Shaping a nanobody against a Lysinibacillus tetratricopeptide repeat protein

The target is a tetratricopeptide repeat protein from Lysinibacillus, or possibly one domain of it. The site is a largely helical surface near its C-terminus, mixing hydrophobic and charged side chains.

Target sequence: MKNKAIDTMISGLKEPLTDLEKSSAFIYIGQLYVDLKEYNKASEYFHKGLKIVEHQEFYFSPNFSKIIKIFIKNEELEKATYWLENFKRRIPFDKKFSKTR

The binder is a 123-residue nanobody, numbered sequentially rather than by an antibody scheme.

Starting sequence: QVQLQESGGGLVQAGGSLRLSCTTSGLTFSDYGLSWFRQAPGEEREFVGAIGASGRKTDYADSVKGRFTISRDNAKNTFYLQMNSLKTEDTAVYYCAALSEYFDEDDSDGLYWGQGTQVTVSS

Computed backbone of the complex, before any changes:
């Protein structure tokens, strides 16, 4: 069931989407891979999703803390540190980013 | 209060070796993984390598693979970066950054940085 949901989401990415919509879709796919315990694939999709919007303003999501935990669980300290520093720089825009410190 | 202090930097000729240390205090050492980063003047900070909290997984930037080795000594609360076959391109300030495997669970800051140590490789 979750593999079929992933395939459906990937097909939907062929639609004309904004960067924020593409990023959200990648993060959602990453979460489905977490549910499947496929942490390497989850990490790949999380990183791709965040990279799409890394220089844009966006509001905090509780999912960002969970994403960092997945990078740490997968022992990808480079990605974990990179995104924590990115999120720290966003605190002036949305103070909720302090929750991923 | 958490502190990370790098040491062991200095001037070395190309082809030489240095060992950097990152000594920690104020944290539960075994809960933390560590990354080494470096920054040359006018350049962005660049990942060098990392060692997980367990010590079993290491990761390195392509530019340093085979020359640099990261290790940890839990008895001394210290991380190490062994740098061999140094090149002039390795000249930078080297920083350690510690990250808890229990990020978010103890309501502490999850990422801590040292102040840096200068490594200068002369030709």
């Amino acid at each position: 069931m979750k593999n079929k949901a992933i395939d459906t989401m990937i097909s939907g990415l062929k639609e004309p989407l904004t960067d924020l919509e593409k990023s959200s879709a990648f993060i959602y796919i990453g979460q489905l891979y977490v549910d499947l315990k496929e942490y390497n694939k989850a990490s790949e999709y999380f990183h791709k999703g965040l990279k799409i919007v890394e220089h844009q303003e966006f509001y905090f999501s509780p999912n960002f803390s969970k994403i960092i935990k997945i990078f740490i669980k997968n022992e990808e300290l480079e990605k974990a540190t990179y995104w924590l520093e990115n999120f720290k720089r966003r605190i002036p825009f949305d103070k909720k980013f302090s929750k991923t410190r | 209060q958490v502190q990370l202090q790098e040491s062991g930097g200095g001037l070395v000729q190309a082809g030489g070796s240095l060992r950097l240390s990152c000594t920690t205090s104020g944290l539960t050492f075994s809960d933390y993984g560590l990354s080494w980063f470096r920054q040359a003047p006018g350049e962005e900070r660049e990942f060098v390598g990392a060692i997980g909290a367990s010590g079993r997984k290491t990761d390195y930037a392509d530019s340093v693979k085979g020359r640099f080795t990261i290790s940890r000594d839990n008895a001394k609360n210290t991380f190490y970066l062994q740098m061999n076959s140094l090149k002039t391109e390795d000249t930078a300030v080297y920083y350690c950054a510690a990250l808890s495997e229990y990020f978010d669970e103890d309501d502490s800051d999850g990422l801590y940085w040292g102040q840096g140590t200068q490594v200068t490789v002369s030709s």

All structures and binding changes here are computational predictions, not observations. Each mutant is made from the current lead and compared with it, beginning with the starting design. Replacements are always in the binder, and the residues they contact are the target's.

The first mutant changes phenylalanine 103 to serine. This CDR3 ring rests against the target's Ser65, Ile68, Lys69, Ile72, Leu84 and Thr100. After the replacement, the binder is predicted to hold on far more loosely. No reliable complex emerges, probably because a small polar side chain cannot cover so broad a hydrophobic patch.

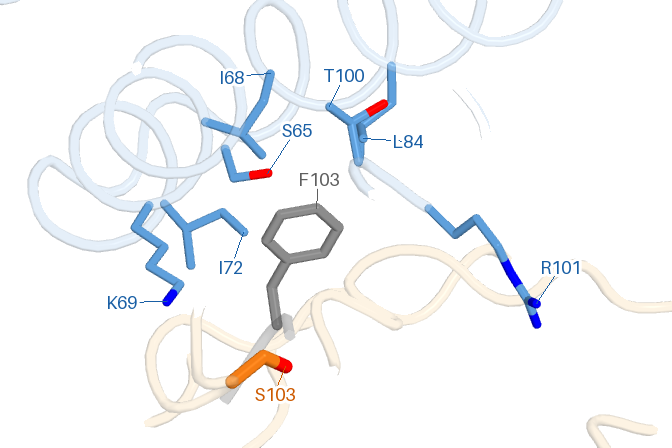
Phenylalanine 103 to serine near target Ile68, Ile72 and Leu84, with the old side chain gray, the new one orange and target residues blue. These views use one predicted model apiece and draw its polar contacts as dashes; some don't hold up in repeat predictions, and the text doesn't count them.

In CDR2 we change isoleucine 51 to leucine and glycine 52 to aspartate. Both graze Leu77, and the glycine also grazes Glu75. The complex is expected to form far less readily, and its geometry is uncertain. A carboxylate beside Glu75 may be repelled, though the two replacements are not separated.

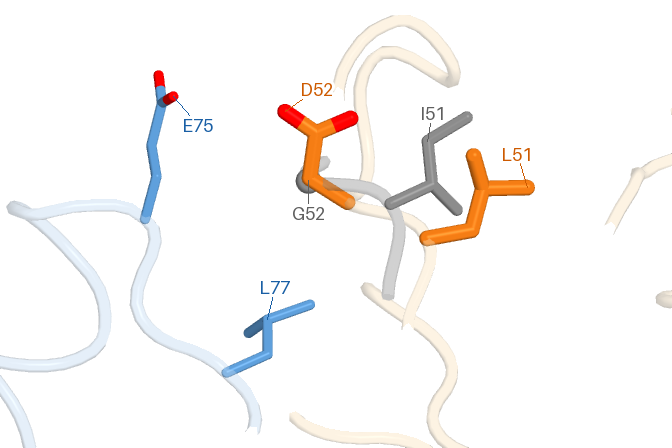
Isoleucine 51 to leucine and glycine 52 to aspartate, with target Glu75 and Leu77.

Phenylalanine 103 to serine returns, again removing the ring from the Ile68 patch, now with glutamate 105 to phenylalanine, where the glutamate brushes Lys69. This mutant is predicted to bind far less tightly and finds no convincing placement. A ring two positions along apparently cannot substitute.

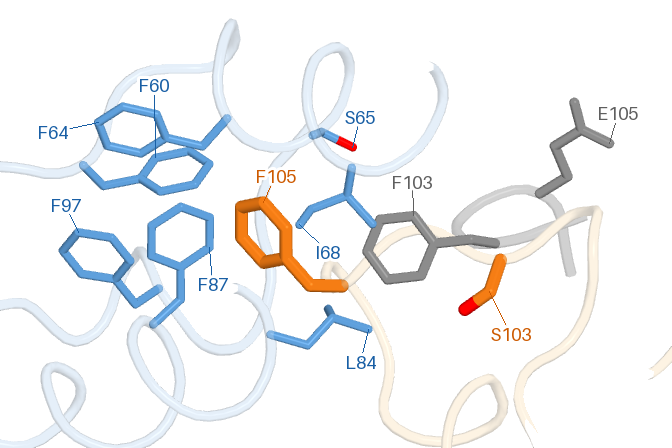
Phenylalanine 103 to serine and glutamate 105 to phenylalanine, with target Phe60, Phe64, Ile68 and Leu84.

Next come leucine 99 to valine and serine 108 to glycine. The leucine lies against Ile72, Leu77, Ala80 and Leu84, while the serine has no lasting partner. Computed affinity goes up, and this becomes the lead. The valine keeps only Ile72, and the binder's Phe103 loses some packing, but its Ser54 gains a hydrogen bond to Glu75, its Glu101 meets Ile72, and its Asp104 forms a salt bridge with Lys69. Either replacement may let the loops settle differently.

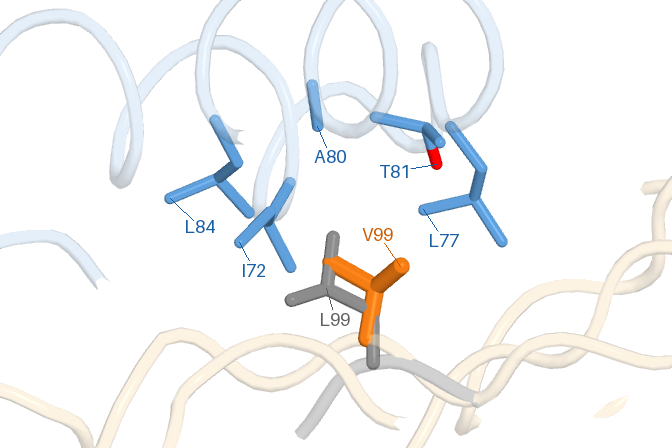
Leucine 99 to valine, with target Ile72, Leu77, Ala80 and Leu84.

We then change serine 35 to valine and valine 99 to lysine, residues that respectively skim Leu77 and contact Ile72. Binding is likely to be much poorer, with no dependable model of the complex. Burying a charge among hydrophobic side chains is the plausible cost, although position 35 may contribute.

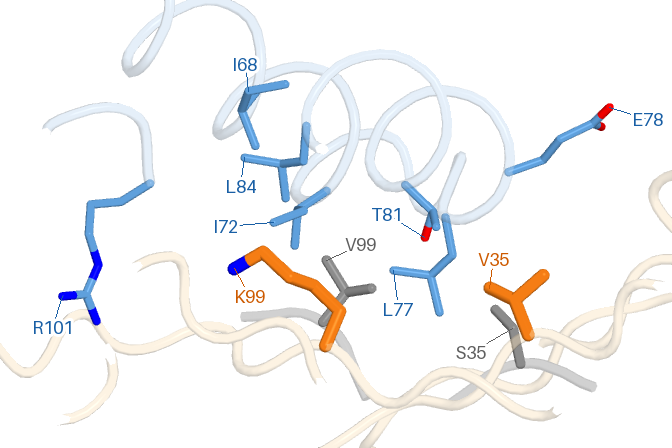
Serine 35 to valine and valine 99 to lysine, with target Ile72, Leu77 and Leu84.

Glutamate 101 to tyrosine replaces a side chain lying against Lys69 and Ile72. This is a predicted gain for binding and is carried forward. The tyrosine spans Ile72, Glu75 and Leu77 and hydrogen bonds to Glu75, while the binder's Ser54 loses its own bond there and its Phe103 regains Ile72. An uncharged residue probably suits this hydrophobic and acidic edge better.

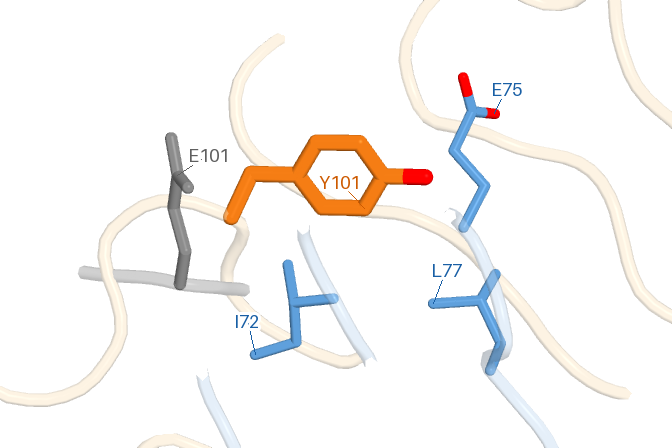
Glutamate 101 to tyrosine, with target Ile72, Glu75 and Leu77 and the old binder superposed on the new pose.

Leucine 111 to phenylalanine alters a residue seated on the helix bearing Thr81, Leu84 and Glu85. The modelled binder holds on much more loosely than the current lead and has no trustworthy pose. The ring is also hydrophobic, so its size or shape is the likely problem.

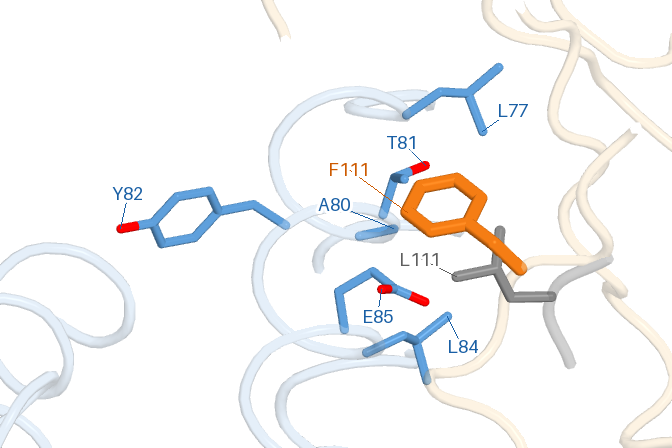
Leucine 111 to phenylalanine, superposed on the earlier pose, with target Thr81, Leu84 and Glu85.

Serine 100 to threonine adds a methyl group to a residue that only brushes Ile72. The complex is predicted to form much less readily, and no clear arrangement emerges. The contacts do not explain this; branching may disturb the shape of CDR3.

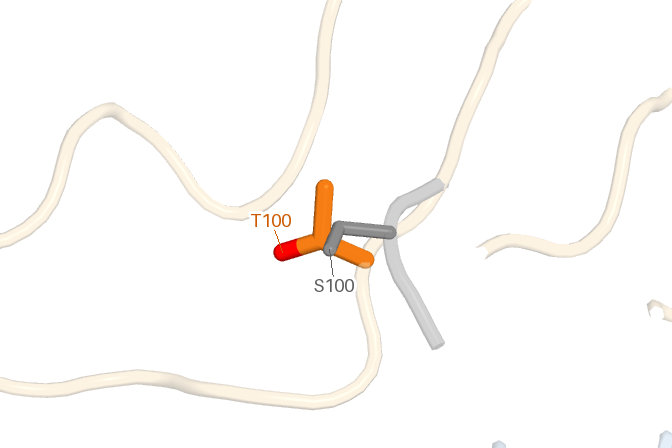
Serine 100 to threonine, with no target residue close enough to draw.

Serine 100 to aspartate is then paired with leucine 111 to histidine, changing both the light Ile72 contact and the packing on Thr81, Leu84 and Glu85. The mutant is expected to bind far less tightly, again without a reliable pose. Each position has already proved sensitive alone, so either could be responsible.

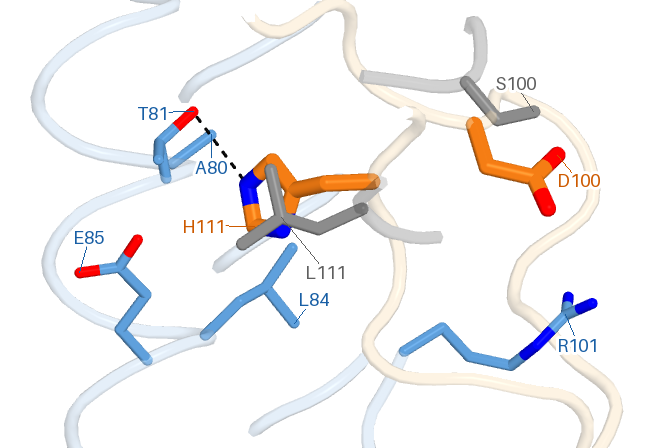
Serine 100 to aspartate and leucine 111 to histidine, with target Thr81, Leu84, Glu85 and Arg101.

Another mutant combines leucine 34 to phenylalanine with tyrosine 101 to histidine. The leucine grazes Leu77, and the tyrosine covers Ile72, Glu75 and Leu77. Predicted affinity goes down. Phe34 remains peripheral, His101 hardly reaches Ile72, and the salt bridge to Lys69 passes from the binder's Asp104 to its Glu105. Losing the tyrosine's hydrogen bond to Glu75, with nothing in its place, may be the cost.

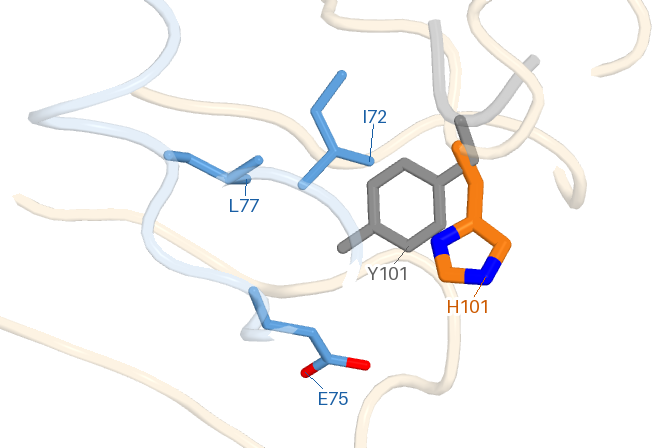
Tyrosine 101 to histidine, with target Ile72, Glu75 and Leu77.

Now we change tyrosine 102 to histidine and aspartate 104 to glutamine. The tyrosine has no steady partner, and the aspartate pairs with Lys69. Binding is predicted to be better, and both replacements stay. His102 remains uninvolved, while Gln104 lies along Lys69 and hydrogen bonds to Ser65 and the backbone of the target's Lys99. The longer, neutral amide could be worth more than the salt bridge, though its effect is not isolated.

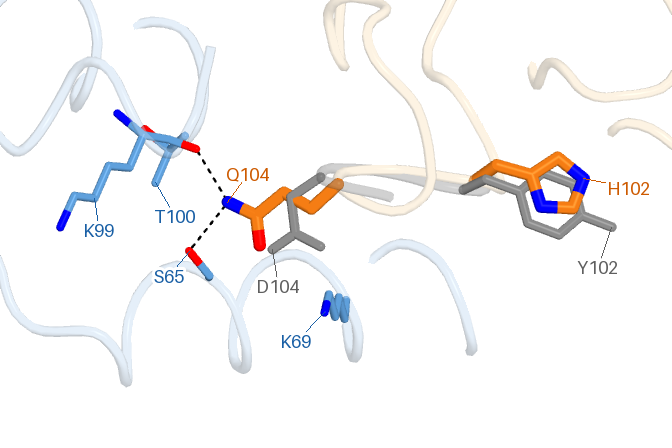
Tyrosine 102 to histidine and aspartate 104 to glutamine, with target Ser65, Lys69 and Lys99.

Serine 35 to leucine and glycine 108 to tryptophan enlarge one residue that skims Leu77 and another with no regular contact. Together they are a large computed loss for binding. The leucine does meet Leu77, and the tryptophan reaches Phe60, Phe64, Ser65, Leu84, Phe87 and Phe97, hydrogen bonding to the backbone of Phe97. But the binder's Gln104 loses both hydrogen bonds and its Phe103 leaves Thr100, suggesting that the added bulk displaces more valuable interactions.

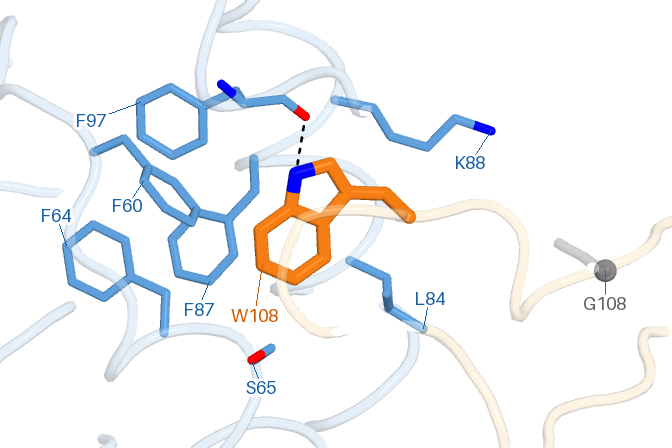
Glycine 108 to tryptophan, with target Phe60, Phe64, Phe87 and Phe97 and the old binder superposed on the new pose.

Glycine 52 to methionine comes with phenylalanine 103 to leucine. The glycine sits lightly by Glu75 and Leu77, and the ring fills the patch around Ile68. The binder is predicted to hold on far more loosely. Methionine contacts both neighbours and the binder's Lys57 pairs with Glu75, but its Tyr101 loses Glu75 and its Val99 loses Leu77. Leu103 reaches only Ile68, Lys69 and Ile72. Crowding at one position and underfilling at the other may both matter.

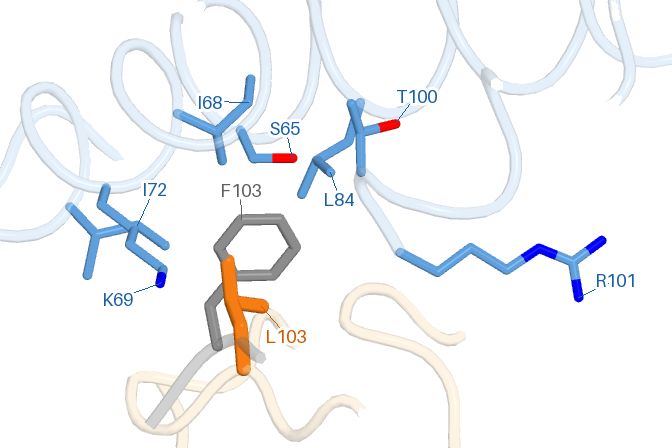
Phenylalanine 103 to leucine, with target Ser65, Ile68, Lys69, Ile72, Leu84 and Thr100.

We next change lysine 57 to histidine and valine 99 to tyrosine. The lysine hydrogen bonds to the Asn74 backbone and lies against Glu75, while the valine now touches Ile72 and Leu77. The complex is expected to form far less readily, and the binder cannot be placed with confidence. Tyrosine may be too large here, and histidine may lack the lysine's reach.

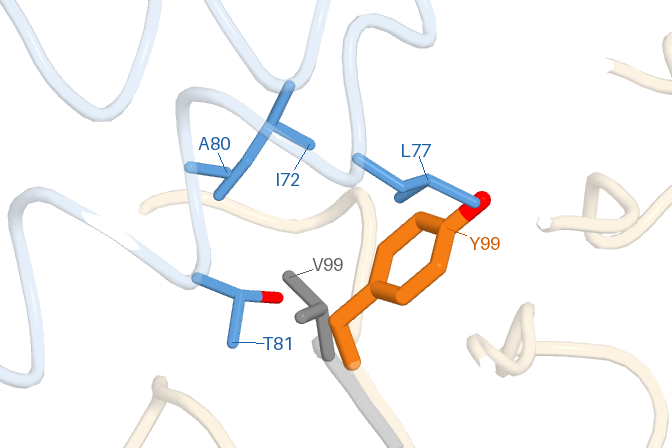
Valine 99 to tyrosine, superposed on the earlier pose, with target Ile72, Leu77, Ala80 and Thr81.

Leucine 34 to tyrosine is combined with tyrosine 101 to valine, changing the marginal Leu77 contact and the ring across Ile72, Glu75 and Leu77. This binder is predicted to bind more tightly and takes over as lead. Neither new side chain makes much contact, but Glu75 gains hydrogen bonds from the backbone of the binder's Ala53 and Ser54, and another from Ser54. Valine may leave room for CDR2 to approach, a compensation absent from the histidine mutant, although Tyr34 could equally be responsible.

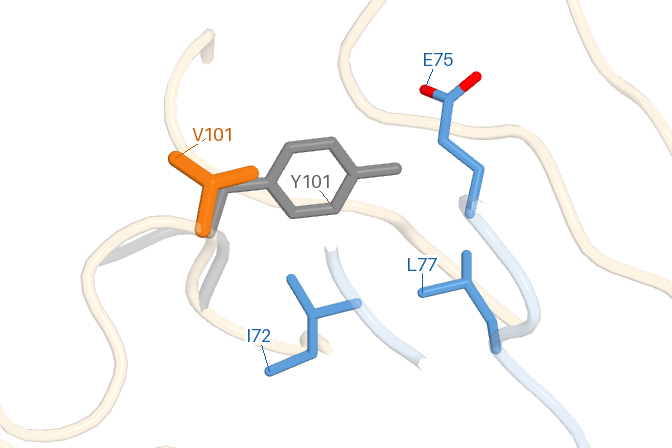
Tyrosine 101 to valine, with target Ile72, Glu75 and Leu77.

Tyrosine 34 to glycine and glutamine 104 to aspartate remove a side chain barely reaching Leu77 and an amide bonded to Ser65 and the target's Lys99 backbone. Modelled affinity falls sharply. Gly34 stays marginal, and the aspartate merely rests on Lys69. The binder's Ser54 loses its backbone bond to Glu75, and its Asp59 sits near the like-charged Glu78. The lost bonds probably matter, and glycine may also weaken the nanobody's fold.

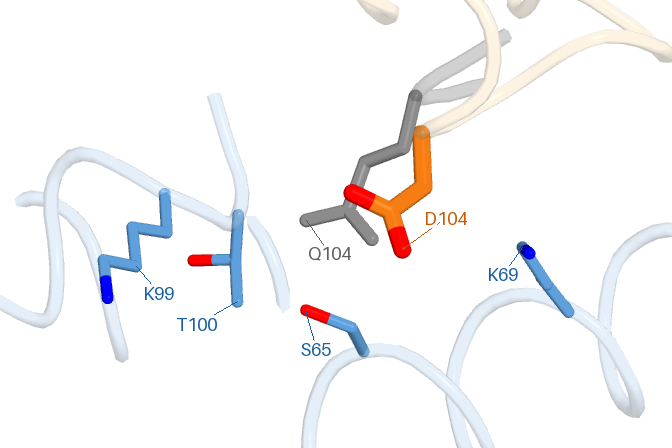
Glutamine 104 to aspartate, with target Ser65, Lys69, Lys99 and Thr100.

Then come lysine 57 to tyrosine and glycine 110 to serine. The lysine engages Asn74 and Glu75, and the glycine pairs backbone to backbone with the target's Arg101. Binding is likely to be poorer. Serine adds a bond to Arg101, and the binder's Gln104 and Glu105 gain bonds to Lys69 and Ser65, respectively. However, tyrosine keeps only the Glu75 packing, the binder's Ala53 and Ser54 lose their bonds to Glu75, and its Asp59 approaches Glu78. The CDR2 losses seem to outweigh the CDR3 gains.

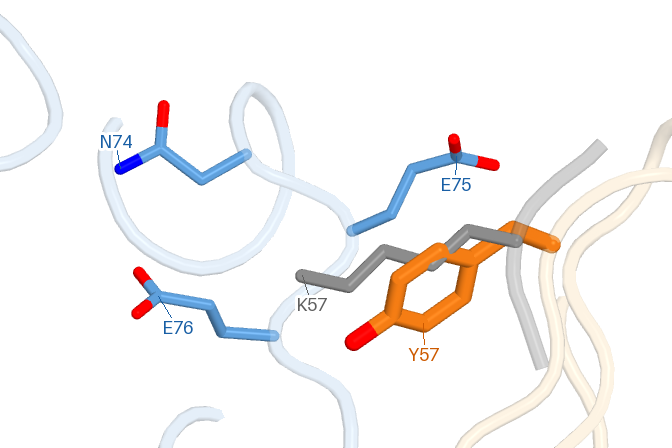
Lysine 57 to tyrosine, with target Asn74, Glu75 and Glu76.

Glycine 52 to arginine puts a long side chain where the glycine just brushes Glu75 and Leu77. This is a large predicted loss for binding. Arginine forms a salt bridge with Glu75, but the backbone bonds from the binder's Ala53 and Ser54 disappear, as does its Lys57 bond to Asn74. Acidic, hydrophobic and basic replacements here all accompany losses, suggesting a shortage of space.

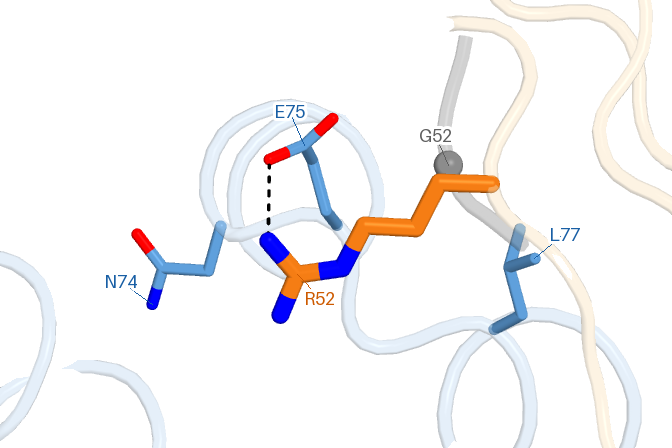
Glycine 52 to arginine, with target Asn74, Glu75 and Leu77.

Serine 35 to proline is paired with leucine 111 to tyrosine, changing the residues beside Leu77 and on Thr81, Leu84 and Glu85. The binder is predicted to hold on far more loosely, and it adopts a different pose. Proline makes no steady contact, while tyrosine lands on Lys69 and the target's Arg101. A ring again seems not to fit the leucine's seat, though proline may also distort its strand.

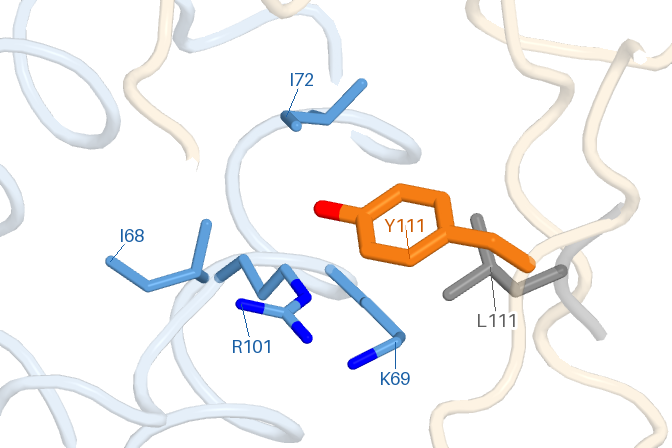
Leucine 111 to tyrosine, with target Ile68, Lys69, Ile72 and Arg101 and the old binder superposed on the new pose.

The best design overall carries leucine 34 to tyrosine, leucine 99 to valine, glutamate 101 to valine, tyrosine 102 to histidine, aspartate 104 to glutamine and serine 108 to glycine. It is predicted to bind far better than the start, with a confidently modelled interface.

Final sequence: QVQLQESGGGLVQAGGSLRLSCTTSGLTFSDYGYSWFRQAPGEEREFVGAIGASGRKTDYADSVKGRFTISRDNAKNTFYLQMNSLKTEDTAVYYCAAVSVHFQEDDGDGLYWGQGTQVTVSS

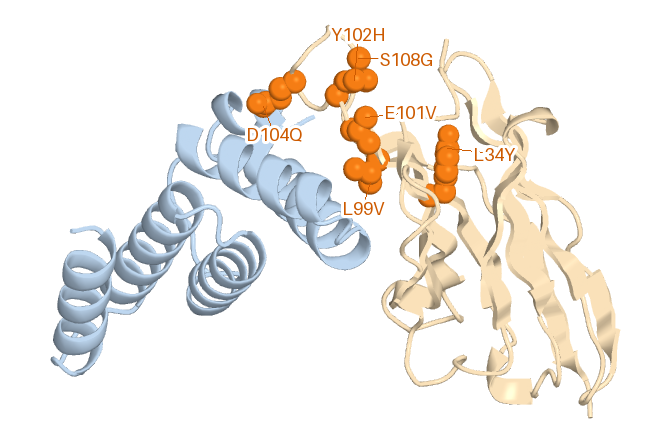
The final complex, with the target pale blue, the binder pale orange and side chains that differ from the start as orange spheres.

For this target, the predictions favor a hydrophobic centre on CDR3: Phe103 across the target's Ile68, Ile72 and Leu84, a compact Val99 against Ile72 and Leu77, and Leu111 on the Thr81 helix. The framework's Phe37, Phe47 and Trp113 also contact that helix, though they were never varied.

Around this centre they favor well-placed hydrogen bonds. The binder's Ala53 and Ser54 hold Glu75, its Lys57 reaches the Asn74 backbone, and its Gln104 links Ser65 to the target's Lys99. Its Asp109 and Gly110 hold the target's Arg101. Binder position 101 does well uncharged, as tyrosine or as valine alongside Tyr34, provided Glu75 keeps a hydrogen-bond partner.

The predictions argue for keeping the binder's Gly52 and Ser100, and against shrinking position 103 or putting a ring at 111. With less certainty, since these come only in pairs, they disfavor charge or bulk at 99, bulk at 108 and replacing Ser35. A new contact seems to be a poor trade here when it breaks the hydrogen bonds already in place.